Scientist: The target is the HTH LytTR-type domain-containing protein from Anditalea andensis: MKDYIQLYLKERKIITYLTMKRIEEILPANEFMRVSRSYIIRKSAIKSINGNMLETTVGEEVMIGGTYTEAIRNEINEWLR

The starting antibody Fv, numbered sequentially along each chain, is: VH: QVQLVQSGAEVKKPGSSVKVSCKASGGTFSDFAISWVRQAPGQGLEWMGWIDPGNGKTNYAQKFQGRVIITADESSNTAYMELNSLKSEDTAVYYCAKMSNLIYYRGGIIKWDRSRIWGQGTMVTVSS VL: DIVLTQTPLSLPVSLGDQASISCRSSQSIDDDDDDYAVHWYLQKPGQSPKLLIYKADERYSGVPDRFSGSGSGTDFTLKISRVEAEDLGVYFCSQIGEELYQTFGAGTKLELK

Predicted starting complex, target first:
């Protein structure tokens, strides 16, 4: 639990004393993107986005929060270039 | 689904100690923090502290520092709150609650668990 | 420490009334996505508190849509559009900060006139 960056490289459950906002600030912004109040996604794990539904490369689906939609679409548009 | 069941009511004399238990079921005990909150009759809620059962780490409210000991036993899925040097002002219902900020990392997804589950409460009466 | 001040402390109503309860924090709660935002609980007589609203405005599972929360910064509000008998009890606002430190408002008793 002391080095969140190292822990995020491996599948784990972690009890944290930090908020999602603080965790978002610690994570590398070039590698991670917050997509809802409850989810941060590693960008390389995104397979597709269809409407407000994000699908990961392992087949999991995550709903994008309404306040996050524009920022995510701007980010994805840069990737598709 | 997590459920928390607490030990029964206790009557104590001033100067003694009380140890309240909180047994968890319906989840993995080491995956969430257990918080302790008390409520004096007719009064509001007062946070006492929490424990991470997986590693034994605790954090205590300053008011209770030095008087409260929160522990956990993974083999029995039970958390305990012990309050020492009891006074009449410690008469209250004592609650345990799941109050975790659990991060779940899997497949490139970081997920926050925000479930909030309370035990039924334990009345502790301190009388002379 | 953050102090949460609830108003009113007692709120007499008739069934079917709209009710509004305020919770004010002594410091601005950083809630860019409401991680520190106010949560609302209902405690019915003889029961433990039950979560109604988390993150200021998200209803917890099973909570009827007549409950709504709003607010940010220092000012938070819980509204009940049509009070029903099962809504009577004491409402608490709460906040969880760094290191899982918790604070609670003093409570608002919703009771029949």
């Amino acid at each position: 639990m002391k080095d969140y960056i190292q822990l995020y490289l491996k599948e784990r459950k972690i009890i944290t004393y930090l908020t999602m906002k603080r965790i978002e600030e610690i994570l590398p912004a070039n590698e991670f993107m917050r997509v809802s109040r409850s989810y941060i996604i590693r960008k390389s794990a995104i397979k597709s986005i269809n409407g407000n539904m994000l699908e990961t490369t392992v087949g999991e689906e995550v709903m994008i929060g309404g306040t996050y939609t524009e920022a995510i679409r701007n980010e994805i548009n840069e990737w598709l270039r | 689904q997590v459920q928390l069941v607490q030990s029964g009511a206790e009557v104590k004399k001033p100067g003694s100690s009380v140890k309240v238990s909180c047994k968890a079921s319906g989840g993995t005990f080491s995956d969430f923090a257990i918080s302790w909150v008390r409520q004096a009759p007719g009064q509001g809620l007062e946070w006492m502290g929490w424990i991470d059962p997986g590693n034994g780490k605790t954090n205590y409210a300053q008011k209770f520092q030095g008087r409260v000991i929160i522990t956990a036993d993974e083999s029995s899925n039970t958390a305990y709150m012990e309050l020492n040097s009891l006074k009449s002002e410690d008469t209250a219902v004592y609650y345990c609650a799941k109050m975790s900020n659990l991060i779940y990392y899997r497949g490139g997804i970081i997920k926050w668990d925000r479930s909030r589950i309370w035990g039924q409460g334990t009345m502790v009466t301190v009388s002379s | 420490d953050i102090v949460l001040t609830q108003t009113p402390l007692s709120l007499p109503v008739s069934l079917g009334d709209q009710a509004s309860i305020s919770c004010r924090s002594s410091q601005s709660i950083d809630d860019d996505d409401d991680d520190y935002a106010v949560h609302w609980y209902l405690q019915k007589p003889g029961q433990s508190p039950k979560l109604l609203i988390y993150k200021a405005d998200e209803r917890y599972s099973g909570v009827p849509d007549r409950f709504s929360g709003s607010g940010s910064g220092t000012d938070f509000t819980l509204k009940i559009s049509r009070v029903e008998a099962e809504d009577l009890g004491v409402y608490f606002c709460s906040q969880i900060g760094e290191e899982l430190y918790q604070t609670f408002g003093a409570g608002t008793k919703l009771e029949l006139k």

Colleague: Every structure and binding outcome here is predicted, and none is measured.

Scientist: What does heavy I110R + light D57F do? In CDR-H3, I110 packs against target F32 and I40, while D57 in CDR-L2 forms a salt bridge with target R37.

Colleague: It gives a predicted loss, with no reliable pose. Putting charge on a hydrophobic patch and removing a salt bridge could both hurt.

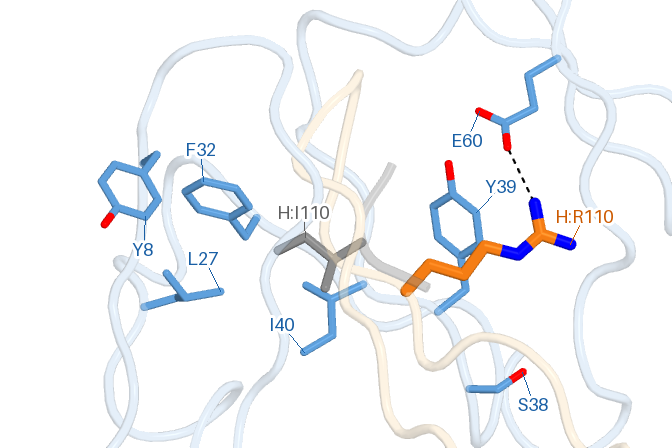
Heavy I110R near target F32 and I40, with old side chains gray, new ones orange and target residues blue. Here and below, any dashes link polar atoms that lie close in one sampled model; the text counts only contacts that most of the models share.

Scientist: And heavy I109Y + light D33Q? I109 lies against target Y39, I41, T56, E60 and V62; D33 in CDR-L1 grazes target M20, K21 and R37.

Colleague: Another predicted loss, again without a trustworthy pose. Tyrosine may be too bulky, and glutamine gives up charge near basic residues.

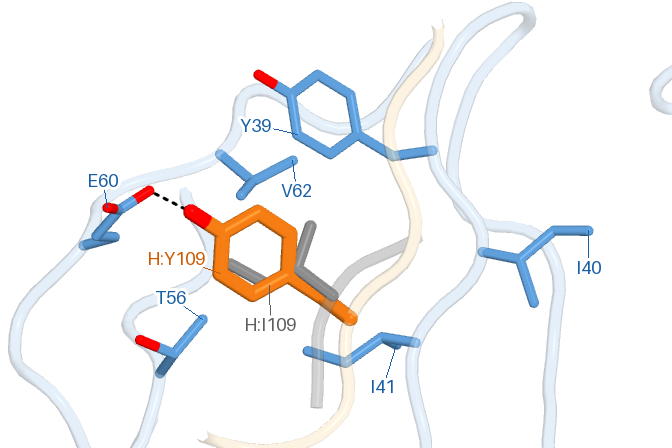
Heavy I109Y beside target Y39, I41 and T56.

Scientist: Heavy N55S + light E99G changes CDR-H2 and CDR-L3 residues that only brush target Y17. What happens?

Colleague: A predicted gain makes this the baseline. Neither new residue holds a steady contact, but light D33 and Y36 gain hydrogen bonds to target R37 and L18, respectively. Smaller side chains may let neighboring loops settle.

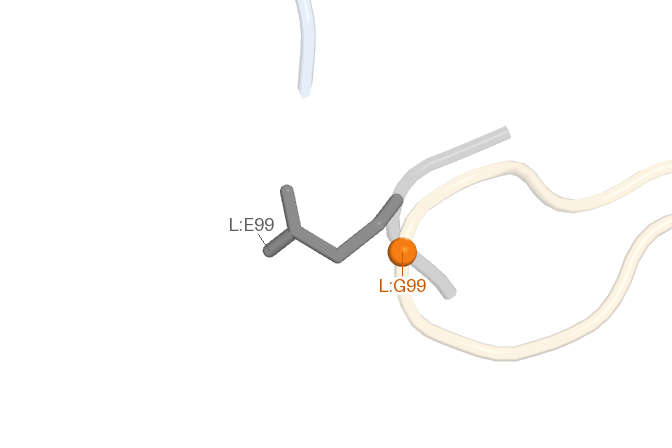
Light E99G, with the old binder overlaid on the new pose and no target residue close enough to draw.

Scientist: What about light D35F + L100H? D35 hydrogen-bonds to target M20's backbone, and L100 rests on target Y17.

Colleague: The prediction is a loss, and the pose is uncertain. Phenylalanine's side chain cannot accept that hydrogen bond, and histidine is more polar than leucine, so either could contribute.

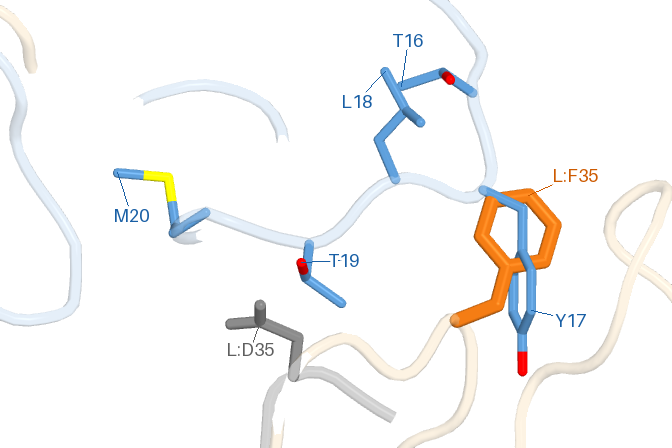
Light D35F near target T19 and M20, overlaid on the earlier pose.

Scientist: In CDR-H3, heavy L102 touches target I15 and heavy Y104 touches target K13. How does L102P + Y104F fare?

Colleague: It brings a predicted gain and becomes the baseline. The pose shifts, placing P102 on target I23 and F104 on target Y8 and I15. Proline may stiffen the loop while phenylalanine suits nonpolar neighbors, but their effects aren't separated.

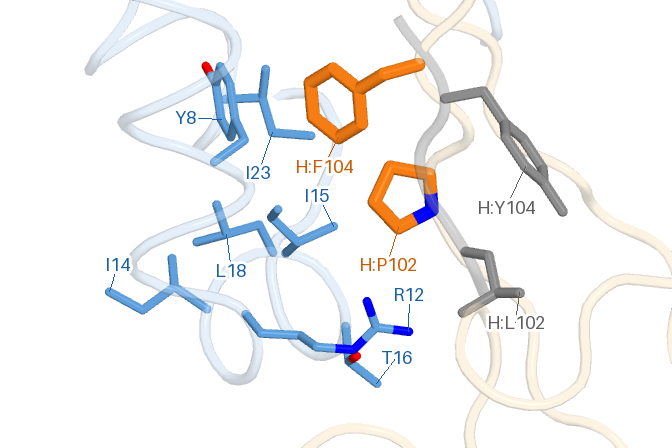
Heavy L102P + Y104F near target Y8, I15 and I23.

Scientist: Suppose that ring on target Y8 and I15 grows, with heavy F104W?

Colleague: Predicted binding is about level, so F104 stays. In a shifted pose, tryptophan contacts target Y8, L9 and R12 and hydrogen-bonds to R12's backbone. It seems to trade one set of contacts for an equivalent one.

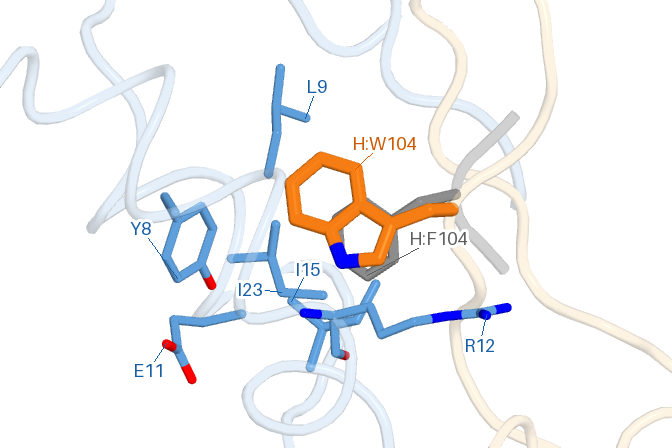
Heavy F104W near target Y8, L9 and R12.

Scientist: Take heavy G54L + light D35N. G54 in CDR-H2 has no steady contact, and D35 now sits against target T19.

Colleague: The predicted loss is large. N35 still meets T19 and L54 finds no partner, but the pose moves and heavy R114 loses its hydrogen bond to target S38. Lost charge near target K21 and R34, or lost glycine flexibility, might be responsible.

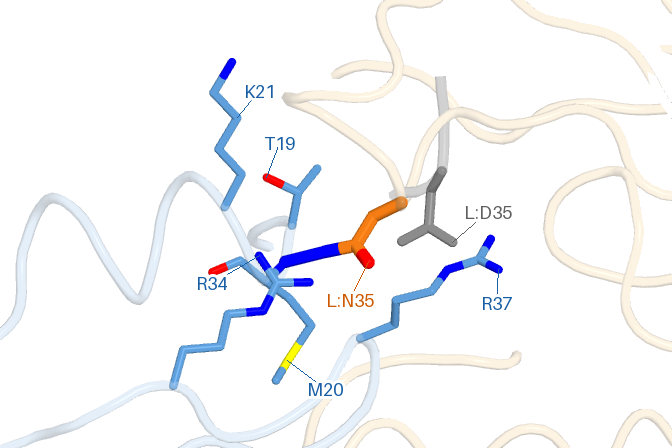
Light D35N near target T19, K21 and R34.

Scientist: Heavy D31, in CDR-H1, forms a salt bridge with target R12, and heavy P102 packs against target I23. What of D31S + P102A?

Colleague: That is a predicted loss. The pose shifts, serine only skims R12 and I15, and alanine has no lasting contact. Losing either the charge pair or proline's packing could explain it.

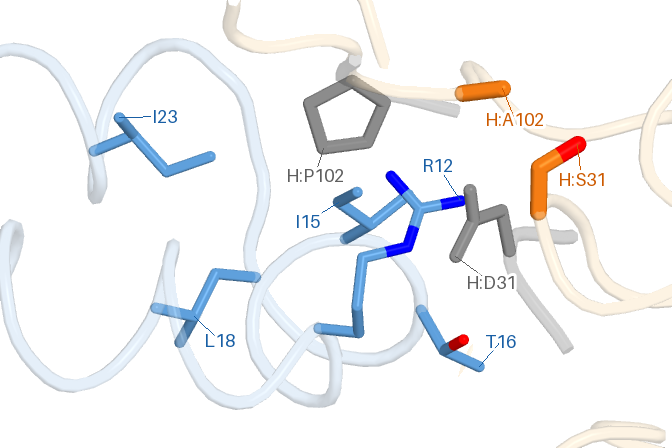
Heavy D31S + P102A near target R12 and I23.

Scientist: And heavy D52N + K57S in CDR-H2? D52 hydrogen-bonds to target T16, and K57 leans on target Y17.

Colleague: The pair produces a predicted loss. Neither replacement keeps a steady contact, which probably loosens the hold on that target loop.

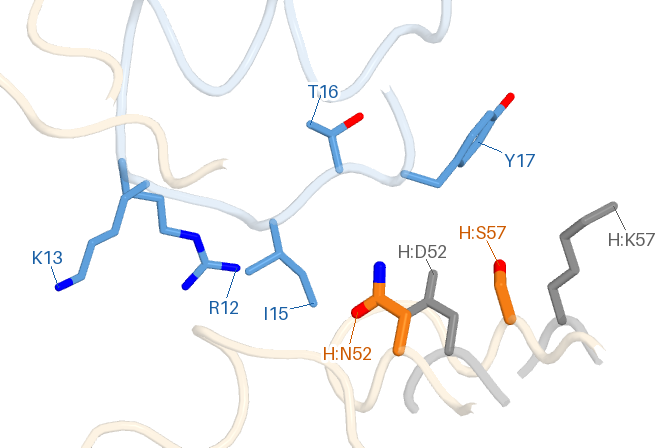
Heavy D52N + K57S near target T16 and Y17.

Scientist: How about heavy P102N + I110L? P102 meets target I23; I110 packs against target M20 and I40 and bonds backbone to backbone with I40.

Colleague: A loss is predicted. Leucine keeps those contacts, but asparagine leaves I23 and the pose shifts. That points tentatively to the missing proline, without clearing leucine.

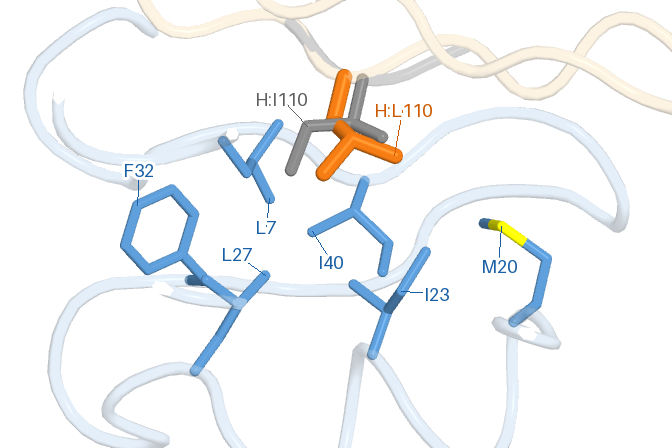
Heavy I110L near target M20 and I40.

Scientist: What if heavy D52N is paired with light L100G? The old residues contact target T16 and Y17, respectively.

Colleague: This also comes out as a predicted loss. Both contacts fade to glancing ones. Asparagine is likely a weaker hydrogen-bond acceptor than aspartate, and glycine has no side chain to pack.

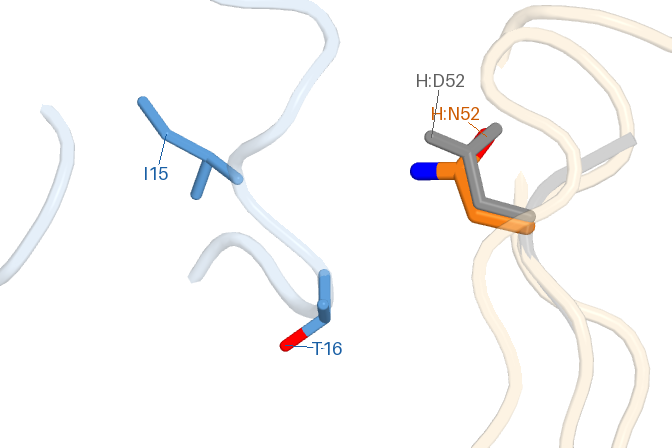
Heavy D52N near target I15 and T16, with the old binder overlaid on the new pose.

Scientist: Consider heavy I109F + light K55Y. I109 touches target Y39 and T56, and K55 in CDR-L2 lies against target R37 despite their like charges.

Colleague: The variant suffers a large predicted loss. F109 contacts target Y39, I41 and E60, and Y55 stays on R37. The contacts don't explain it, though both aromatics tried at 109 appear in losing pairs.

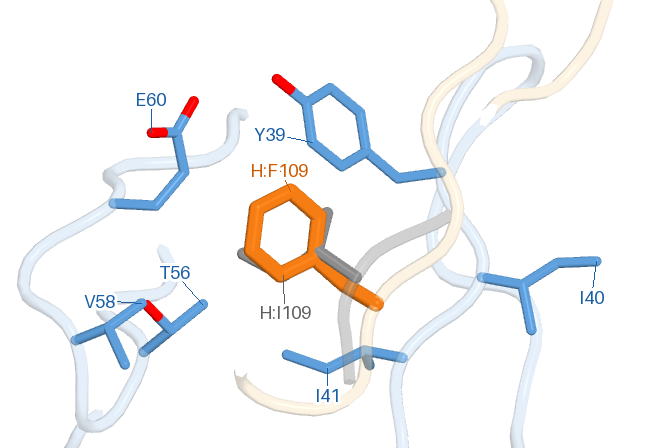
Heavy I109F near target Y39, I41 and E60.

Scientist: And heavy D31E + light Y36D? D31 pairs with target R12, while Y36 now barely reaches target T19.

Colleague: It registers a predicted loss. Glutamate keeps the charge but loses the salt bridge, and D36 remains marginal at T19. Side-chain length may matter at 31, or tyrosine may support CDR-L1.

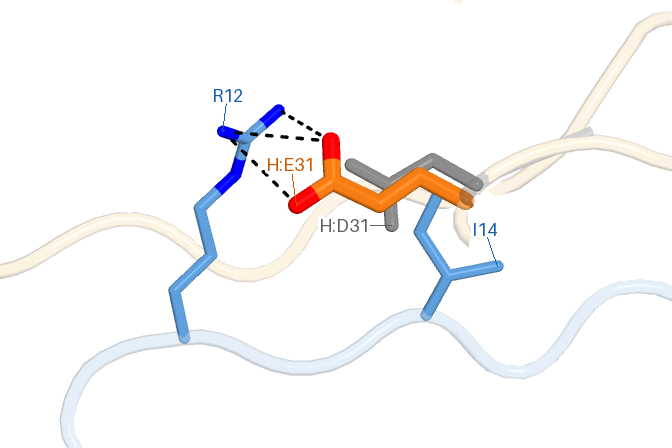
Heavy D31E near target R12 and I14.

Scientist: Light I96, in CDR-L3, has no steady target contact. What does I96D do?

Colleague: It yields a predicted gain and is carried into the baseline. The pose shifts, yet aspartate makes no steady contact either. The effect is presumably indirect, perhaps through loop shape or overall charge.

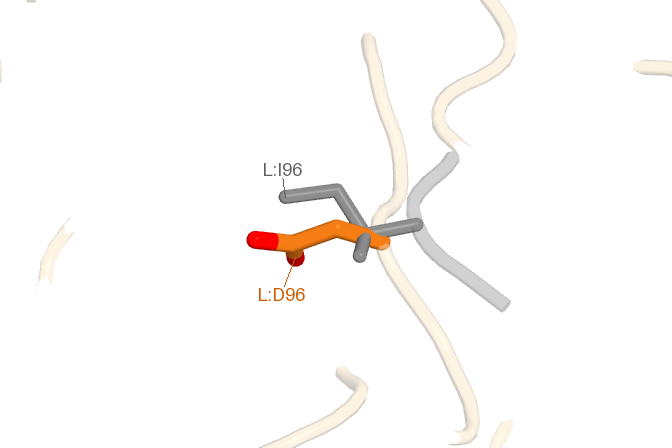
Light I96D, with no target residue close enough to draw.

Scientist: Heavy I110 packs and backbone-bonds with target I40, and heavy K111 lies on target Y39. How about I110Q + K111Y?

Colleague: A large predicted loss follows, with no dependable pose. Polar glutamine probably suits the hydrophobic patch poorly, though replacing lysine may contribute too.

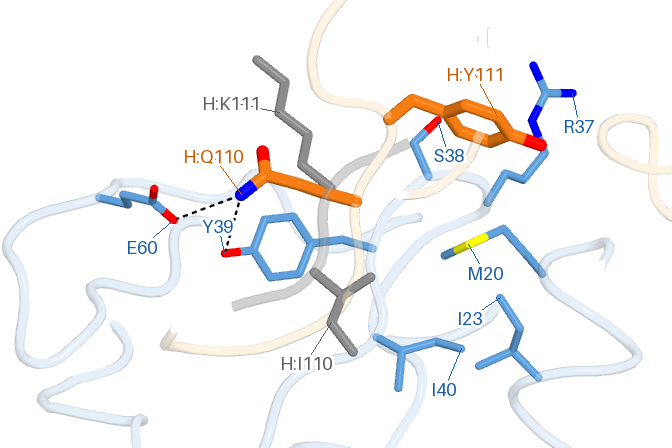
Heavy I110Q + K111Y near target Y39 and I40.

Scientist: What about heavy K111L + light D33N? K111 contacts target Y39, and D33 now forms a salt bridge with target R34.

Colleague: Here too the predicted loss is large. Leucine keeps Y39, but N33 only grazes target R34 and Y68. The pose shifts, and light D34 loses its salt bridge with target R37, suggesting a weakened charge network.

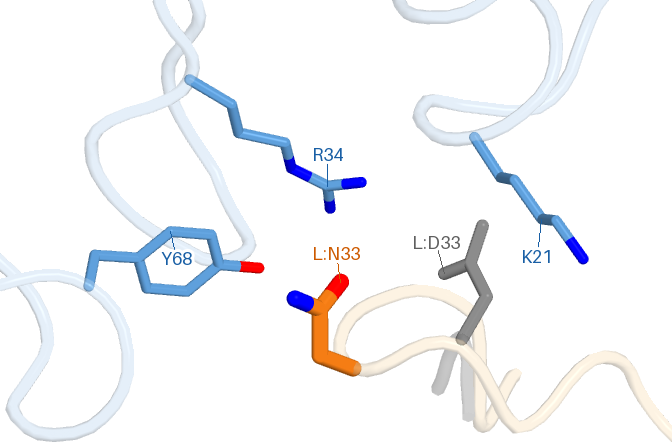
Light D33N near target R34 and Y68.

Scientist: Heavy G108 hydrogen-bonds backbone to backbone with target R42. Does G108N change things?

Colleague: It causes a predicted loss. The bond survives and asparagine adds contact with target A45, but light D34 loses its salt bridge with target R37. Glycine may permit a loop shape that better positions the whole binder.

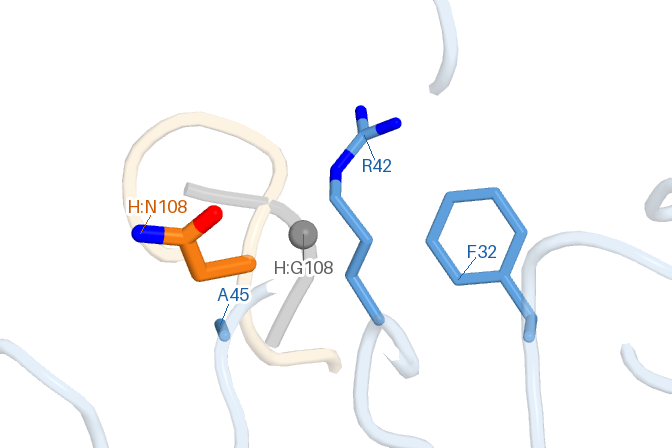
Heavy G108N near target R42 and A45.

Scientist: Which design is best overall?

Colleague: The one carrying heavy N55S + L102P + Y104F and light I96D + E99G. It shows a large predicted gain over the start, with a moderately confident interface: VH: QVQLVQSGAEVKKPGSSVKVSCKASGGTFSDFAISWVRQAPGQGLEWMGWIDPGSGKTNYAQKFQGRVIITADESSNTAYMELNSLKSEDTAVYYCAKMSNPIFYRGGIIKWDRSRIWGQGTMVTVSS VL: DIVLTQTPLSLPVSLGDQASISCRSSQSIDDDDDDYAVHWYLQKPGQSPKLLIYKADERYSGVPDRFSGSGSGTDFTLKISRVEAEDLGVYFCSQDGEGLYQTFGAGTKLELK

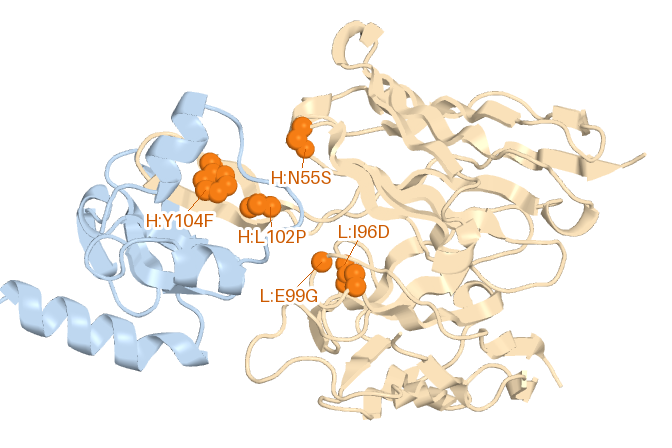
The final complex, with the target pale blue, the binder pale orange and mutated side chains as orange spheres.

Scientist: So what does this target want from a binder?

Colleague: The predictions favor a CDR-H3 running along the target's strand edge, with heavy G108, I110 and W112 making backbone bonds to target R42, I40 and S38. They favor glycine at heavy 108, isoleucine at 109 and 110, and lysine at 111 against target Y39. Heavy P102 and an aromatic at 104 cover target helix residues I23, I5 and L9, while heavy W50 and W112 pack on the Y17 to M20 stretch.

On the light chain they favor acids: D33 for target R34, D34, D57 and E58 for target R37, and D35 for target K21's backbone. They argue against neutralizing those acids, aromatics at heavy 109, polar residues at heavy 110 and replacing heavy D31, D52 or P102, though that evidence comes from paired mutations.